# Tuning a nanobody against a Klebsiella pneumoniae protein

The starting design is a nanobody modelled against a patch of helices and loops on its target, a DNA polymerase beta superfamily protein from Klebsiella pneumoniae.

Target sequence: GYMHYISMAKQNKMRWLTDEKVRMKKYFYSLRPLLAAMWVRESLEHPPMVFHDLLPLLTDPILYKRIQELVNDKVGATEQDLIDRCPILDQFIDFQLSREKPDFGKYERPDI

Starting nanobody: EVQLVESGGGLVQAGGSLRLSCVASGITISNHSMAWYRQPPGNERDWVATIFGRGTKYADSVKGRFTVSRDNAKNTLYLQMNSLEPEDTATYYCWDFKAEIWGQGTLVTVSS

Co-folded model of the target and the binder:
């Protein structure tokens, strides 16, 4: 459920997003569970498995464009390439990890 | 060929209501994440509302006044616009995140 996704995103941030340079794919290890958590928060449904299907949650056009660029680069380039840390992505990740857990009441999905 | 066709725009007095339709052909839009954008005269396209799964999200400027919905049987996305204000004047476009296509737009003019 929601807290599982938040825990995954936090662990991956702490493990992989610590140096000034990072492998491109390691951003996705935090972004995917964070977007899944956003989906659960906003829709009270299981998130889709395909990363592209989570992107409608992003309403900031600068952030949306930056994430789309990462997706396109991953497909067309080696995902092992080191890139500089990206402040807009870091700020997004930190903001989402800082949010209080919503009150789902009876809508919280069981762990399975 | 995949197409989105908007309709329902027109001239309305401030305080009035309109319902916009976006009819899809060539694709089935059930479970697609889709959005409404608007382009005021002489300005860029601004995000208005998104539907994703069973969830919805709205720009602050339209919250409580606009409602996005979908009728799967008619393959149609709707935008119900209430309490219209002159600043809502724009060409309204629908967008399908999965097909990555825009409609042609429908003009809404709100007179004071």
């Amino acid at each position: 459920g929601y807290m599982h996704y938040i825990s995954m995103a936090k662990q991956n941030k702490m493990r992989w997003l610590t140096d000034e340079k990072v492998r491109m794919k390691k951003y996705f290890y935090s972004l995917r569970p964070l977007l899944a958590a956003m989906w659960v928060r906003e829709s009270l449904e299981h998130p889709p498995m395909v990363f592209h299907d989570l992107l409608p949650l992003l309403t900031d056009p600068i952030l949306y464009k930056r994430i789309q660029e990462l997706v396109n680069d991953k497909v067309g380039a080696t995902e092992q390439d080191l890139i500089d840390r990206c402040p807009i992505l870091d700020q997004f990740i930190d903001f989402q990890l800082s949010r209080e857990k919503p009150d789902f009441g009876k809508y919280e999905r069981p762990d399975i | 060929e995949v197409q989105l066709v908007e309709s329902g725009g027109g001239l309305v007095q401030a305080g009035g209501s309109l319902r916009l339709s976006c009819v899809a052909s060539g694709i089935t839009i059930s479970n697609h994440s889709m959005a409404w954008y608007r382009q005021p005269p002489g300005n860029e396209r601004d995000w208005v509302a998104t539907i994703f799964g069973r969830g919805t999200k709205y720009a602050d400027s339209v919250k409580g006044r606009f409602t996005v919905s979908r009728d799967n049987a008619k393959n149609t996305l709707y935008l119900q616009m209430n309490s219209l204000e002159p600043e809502d004047t724009a060409t309204y476009y629908c967008w399908d995140f999965k097909a990555e296509i825009w409609g042609q737009g429908t003009l809404v003019t709100v007179s004071s």

Residues are numbered sequentially along each chain, not by an antibody scheme. In the binder's CDR2, F52 rests against target W39, E42, S43 and L57, while R54 forms a salt bridge with target E45. Binder K57 and framework W47 meet target T59, and S33 in CDR1 lies against target P56. In CDR3, F97 touches target P56 and Y64, and K98 pairs with target D53.

Every structure and binding verdict here comes from computation, not experiment.

## 1. G53M

What does G53M do in CDR2? It makes a poorer predicted binder. The glycine only grazes target W39 and E45, and the variant cannot be placed reliably, so crowding by methionine is just a possibility.

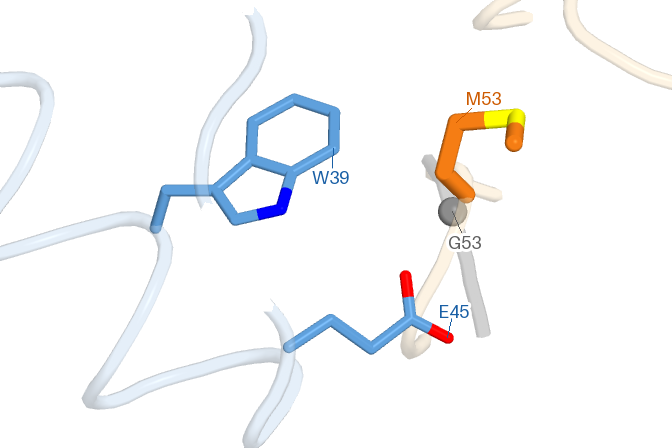
G53M near target W39 and E45, with the old side chain gray, the new one orange and target residues blue. Here and below, any dashes link polar atoms that lie close in one sampled model; the text goes by what most predictions agree on, which may be fewer bonds.

## 2. F52Y/G55S/F97R

How does F52Y/G55S/F97R, spanning CDR2 and CDR3, compare with the start? It scores below it. Two contacting phenylalanines change, along with a glycine at the edge of target E42 and S43. No dependable pose emerges, and the blame cannot be divided.

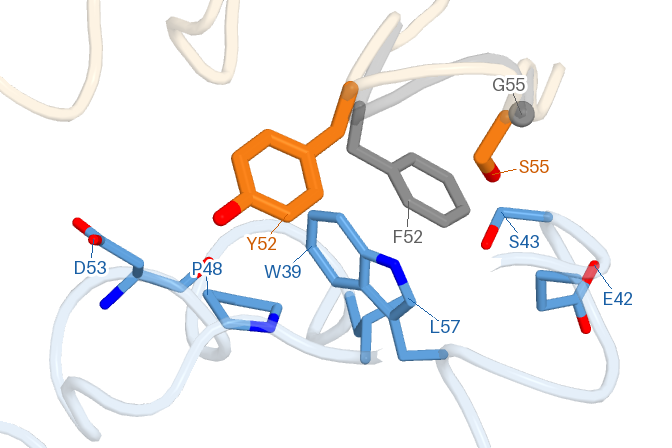
F52Y and G55S with target W39, E42, S43 and L57.

## 3. G53N/K57R/F97Y

What about G53N/K57R/F97Y in the same loops? It is predicted to bind far better and becomes the working design.

Binder N53 hydrogen-bonds to the backbone of target S43. R57 keeps lysine's contact with target T59, adding target P56 and a salt bridge to E42. Binder Y97 lies against target W39 and D53, whereas phenylalanine met P56 and Y64.

The whole pose shifts: binder S33 moves to target W39, binder W47 moves to target P56, and binder R54 trades its backbone hydrogen bond with target E45 for one with E42. The gain belongs to the three changes as a set.

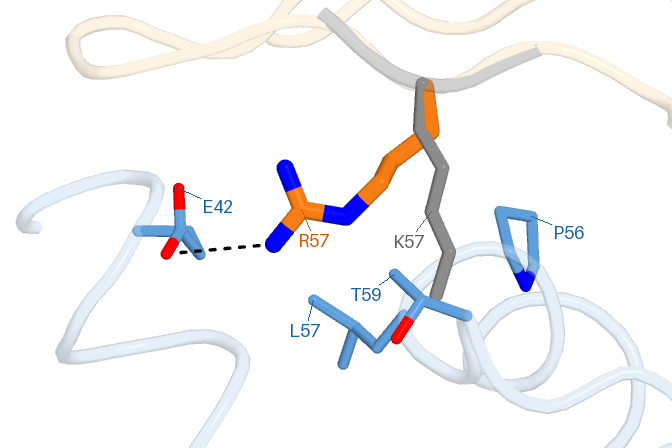
K57R among target E42, P56, L57 and T59.

## 4. N53A

Does N53A in CDR2 make a difference? It scores about level with the working design, which keeps N53. Alanine gives up the hydrogen bond but touches target S43 and L44, suggesting that the bond is dispensable or that the new contact offsets it.

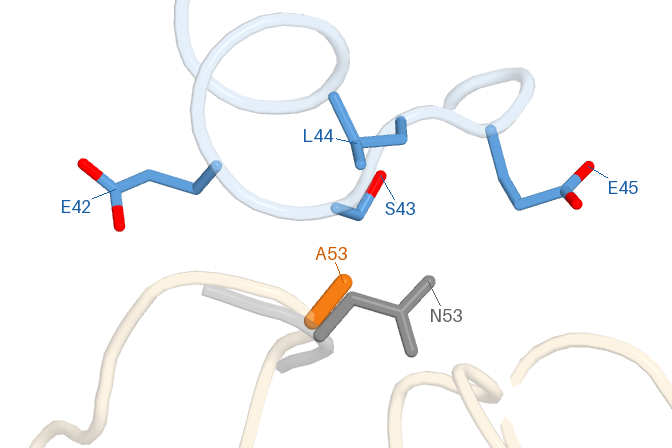
N53A beside target S43 and L44.

## 5. F52L

How does the CDR2 change F52L fare? It is inferior by the score. Leucine still meets target W39, E42 and S43 but loses L57, so the larger ring probably spans this surface more fully.

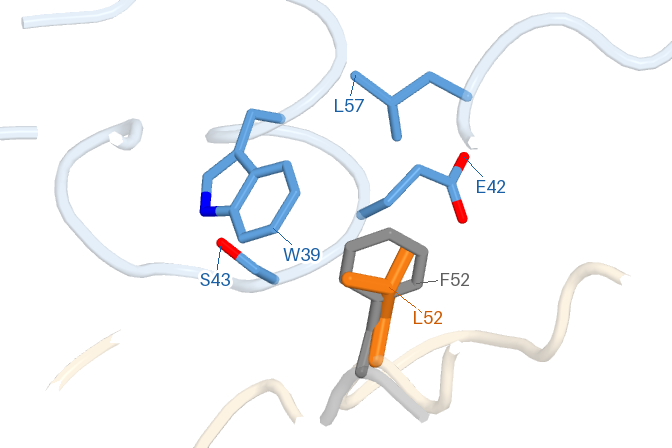
F52L with target W39, E42, S43 and L57.

## 6. R57Q

What follows from R57Q, further along CDR2? It is predicted to diminish binding sharply. Arginine pairs with target E42 and lies along P56 and T59, whereas the glutamine variant finds no convincing placement. Lost charge and shorter reach are plausible causes.

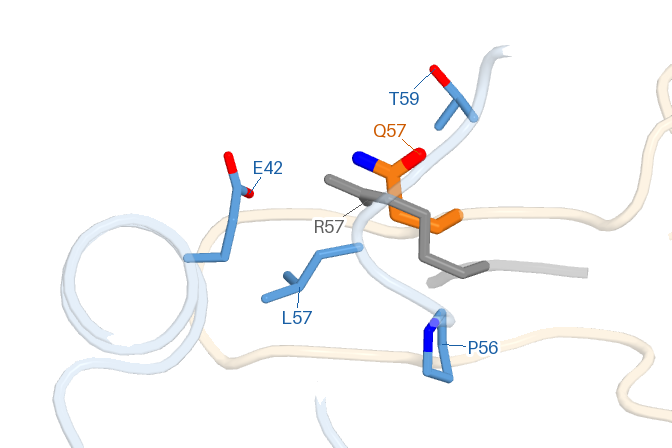
R57Q near target E42, P56 and T59.

## 7. S30R/N53G/K98R

What if every CDR changes, with S30R/N53G/K98R? The result is a much poorer predicted binder. Beforehand, binder S30 has no lasting contact, N53 bonds to target S43, and K98 pairs with target E45, its partner in the shifted pose. The variant's pose is uncertain, leaving the culprit unknown.

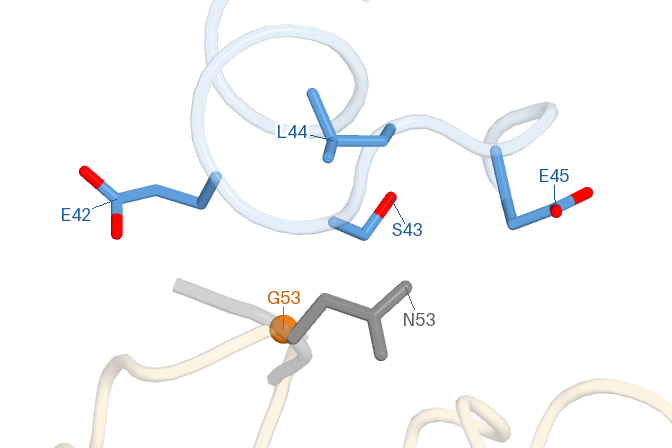
N53G alongside target E42, S43, L44 and E45.

## 8. R54N

Where does R54N in CDR2 rank? It scores far below the working design. Binder R54 hydrogen-bonds to the backbones of target R41 and E42 and leans on E42 and L44. Asparagine yields no trustworthy pose, perhaps because it is too short to maintain that arrangement.

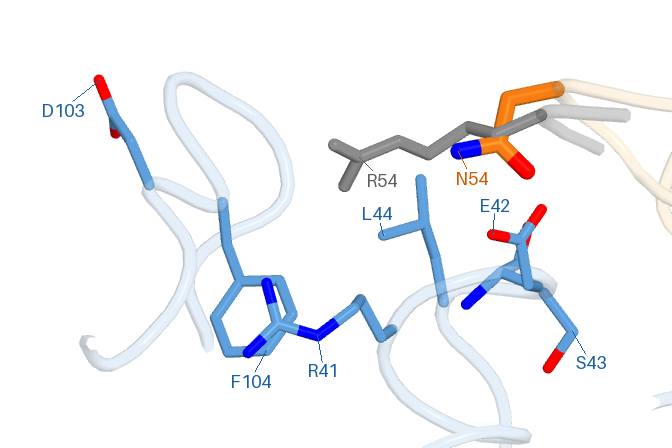
R54N with target R41, E42 and L44.

## 9. H32Y/S33A/N53S

How does the design respond to H32Y/S33A/N53S in CDR1 and CDR2? It is predicted to bind much worse. Binder H32 has no stable partner, but S33 touches target W39 and N53 bonds to target S43. With the new pose unresolved, contacts cannot say which change matters.

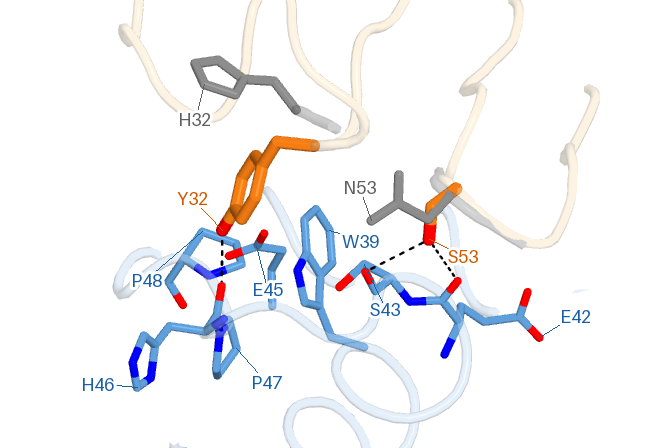
N53S and H32Y near target W39, S43 and E45.

## 10. E100R

What does reversing a CDR3 charge with E100R do? It is predicted to boost binding and joins the working design. Glutamate has no steady contact, while arginine forms a salt bridge with target D53. A positive side chain appears to suit this acidic surface better.

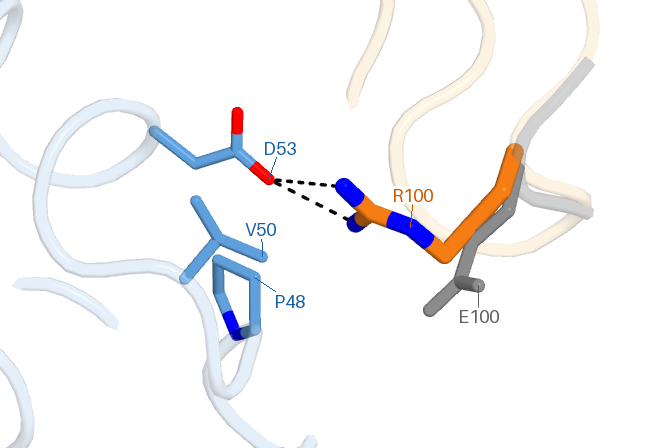
E100R with target P48, V50 and D53.

## 11. Y97F

Does removing a CDR3 hydroxyl through Y97F matter? The variant is far inferior by the score. Both rings contact target W39 and D53, so the contacts do not explain the gap. Still, this step isolates tyrosine's value in the working design.

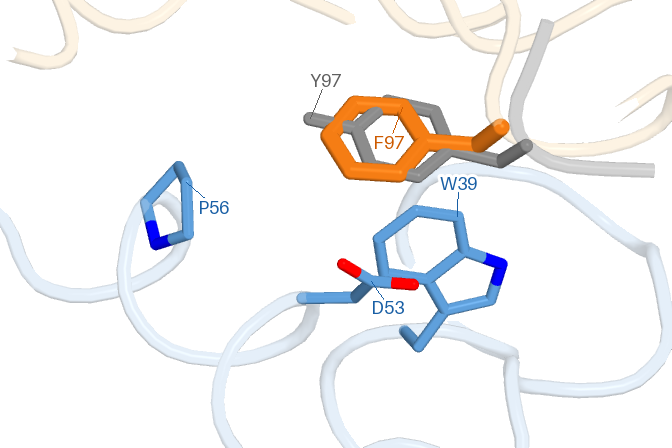
Y97F beside target W39, D53 and P56.

## 12. F52Y

And what of adding a hydroxyl in CDR2, with F52Y alone? That gives a far poorer predicted binder. Phenylalanine nestles among target W39, E42, S43 and L57, while the tyrosine variant has no reliable pose. The hydroxyl may lack room or a hydrogen-bond partner.

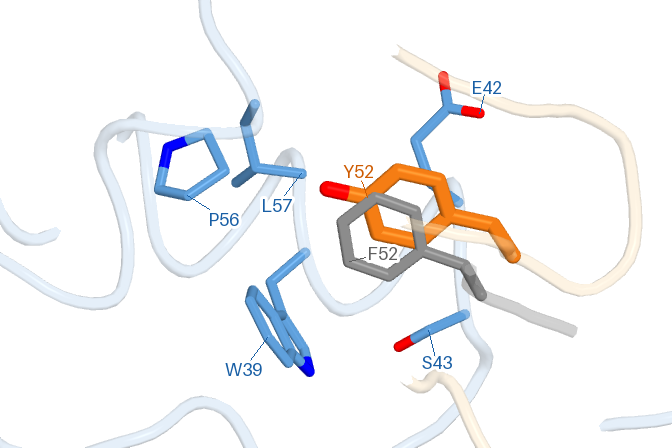
F52Y among target W39, E42, S43 and L57.

## 13. F52R

How does F52R do at the same position? It scores far below the working design. Although the ring's neighbours include the acidic target E42, arginine produces no credible docking. A flexible, charged chain is probably a poor substitute against target W39 and L57.

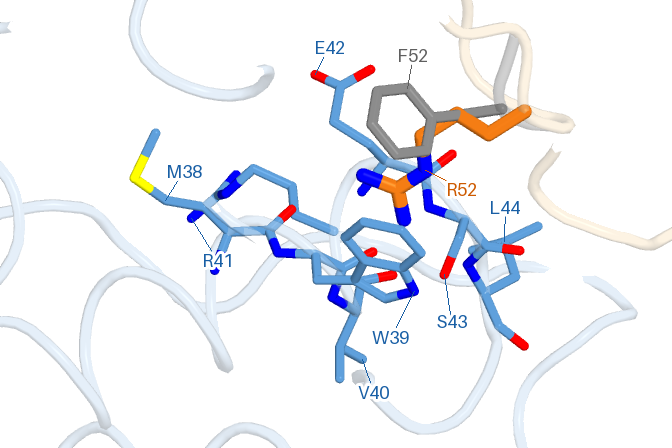
F52R near target W39, E42 and S43.

## 14. S33G/F52I/R57Y

What comes of S33G/F52I/R57Y across CDR1 and CDR2? It is predicted to bind far worse. Glycine only brushes target W39, where serine made firmer contact, while isoleucine retains phenylalanine's partners. Tyrosine touches target P56, L57 and T59 but replaces the E42 salt bridge with a hydrogen bond. Binder N53 and R54 also lose their bonds to the target backbone. Any of these differences could contribute.

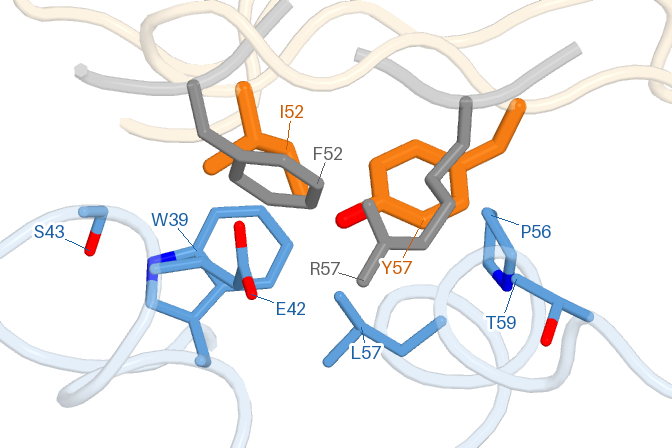
F52I and R57Y with target W39, E42, P56 and L57.

## 15. N31S/R54P/R100N

What is the effect of N31S/R54P/R100N, one change per CDR? It is predicted to diminish binding greatly. The original residues supply, respectively, a hydrogen bond to target E45, a backbone bond with E42 and a salt bridge with D53. Proline might distort CDR2, and asparagine lacks arginine's charge, but the pose is too doubtful to confirm either cause.

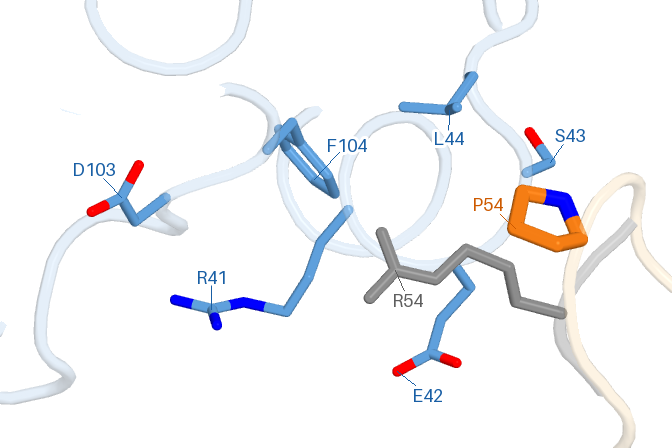
R54P beside target R41, E42 and L44.

## 16. G55L

How does G55L in CDR2 turn out? It is a much poorer predicted binder. Glycine just skims target E42, and the leucine variant cannot be positioned with confidence. The loop may need glycine's small size or backbone freedom.

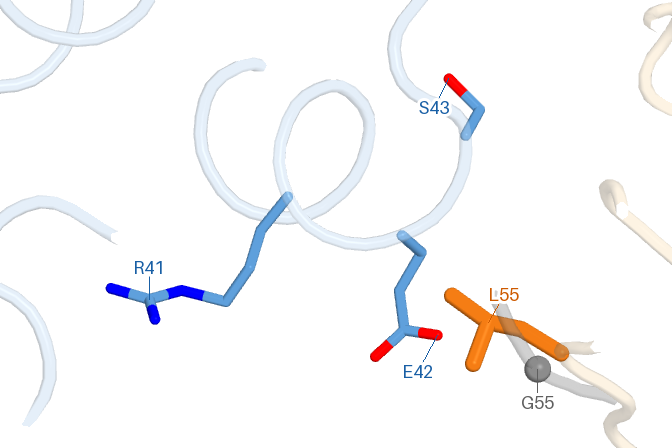
G55L near target R41, E42 and S43.

## 17. S33N

What happens with S33N in CDR1? By the score, it is greatly inferior. Asparagine touches target W39 as serine does, but binder K98 loses its salt bridge with target E45. The larger side chain may disturb the fit beyond its own position.

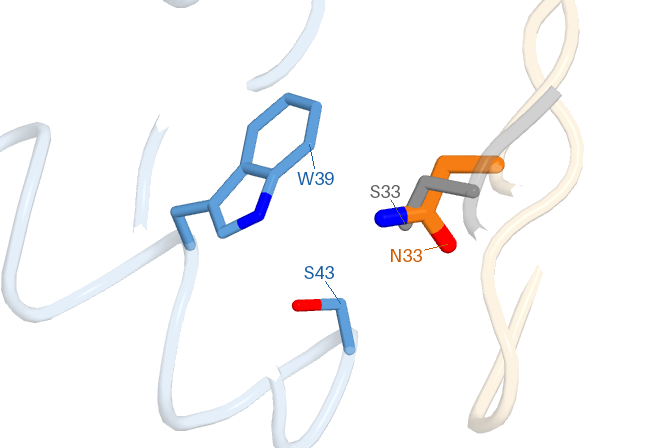
S33N with target W39 and S43.

## 18. T28D/N53G/R100E

Where does T28D/N53G/R100E, spread over all the CDRs, land? It scores far below the working design. Binder T28 has no persistent contact, N53 bonds to target S43, and R100 pairs with target D53. Repulsion from the added acids would agree with step 10, though the changes come together and give no clear pose.

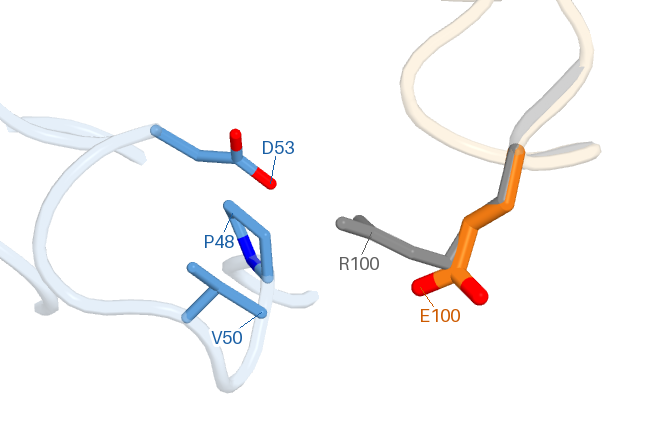
R100E near target P48, V50 and D53.

## What this target wants

The best design carries G53N/K57R/F97Y from step 3 and E100R from step 10. It is predicted to bind far better than the start, with a confidently modelled interface.

Final nanobody: EVQLVESGGGLVQAGGSLRLSCVASGITISNHSMAWYRQPPGNERDWVATIFNRGTRYADSVKGRFTVSRDNAKNTLYLQMNSLEPEDTATYYCWDYKARIWGQGTLVTVSS

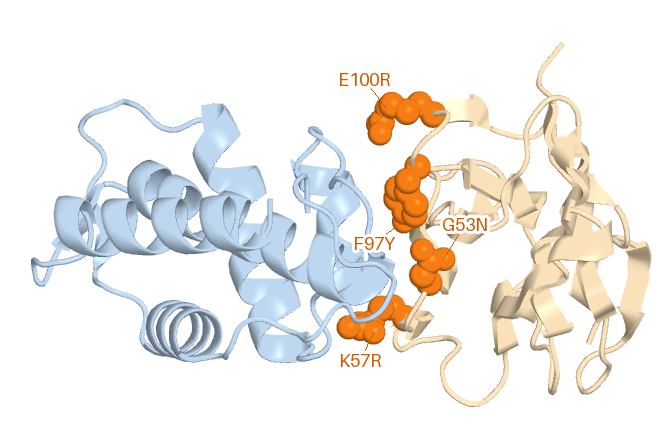
The final complex, with the target pale blue, the binder pale orange and side chains that differ from the start as orange spheres.

The predictions favor aromatic rings around target W39: phenylalanine at binder position 52, which also reaches target L57, and tyrosine at binder position 97. A small serine at binder position 33 sits against the same tryptophan, while framework W47 covers target P56.

Around these rings, they favor positive side chains facing acids, with binder R57, K98 and R100 pairing with target E42, E45 and D53, respectively. Binder R54 holds the target's backbone at E42, and binder N31 hydrogen-bonds to target E45. Binder position 53 does about equally well with asparagine or alanine.

In the binder, the predictions argue against leucine, tyrosine or arginine at 52, phenylalanine at 97, and shorter neutral replacements for R54 or R57. They also disfavor the added bulk of asparagine at 33, leucine at 55 and, in the starting design, methionine at 53.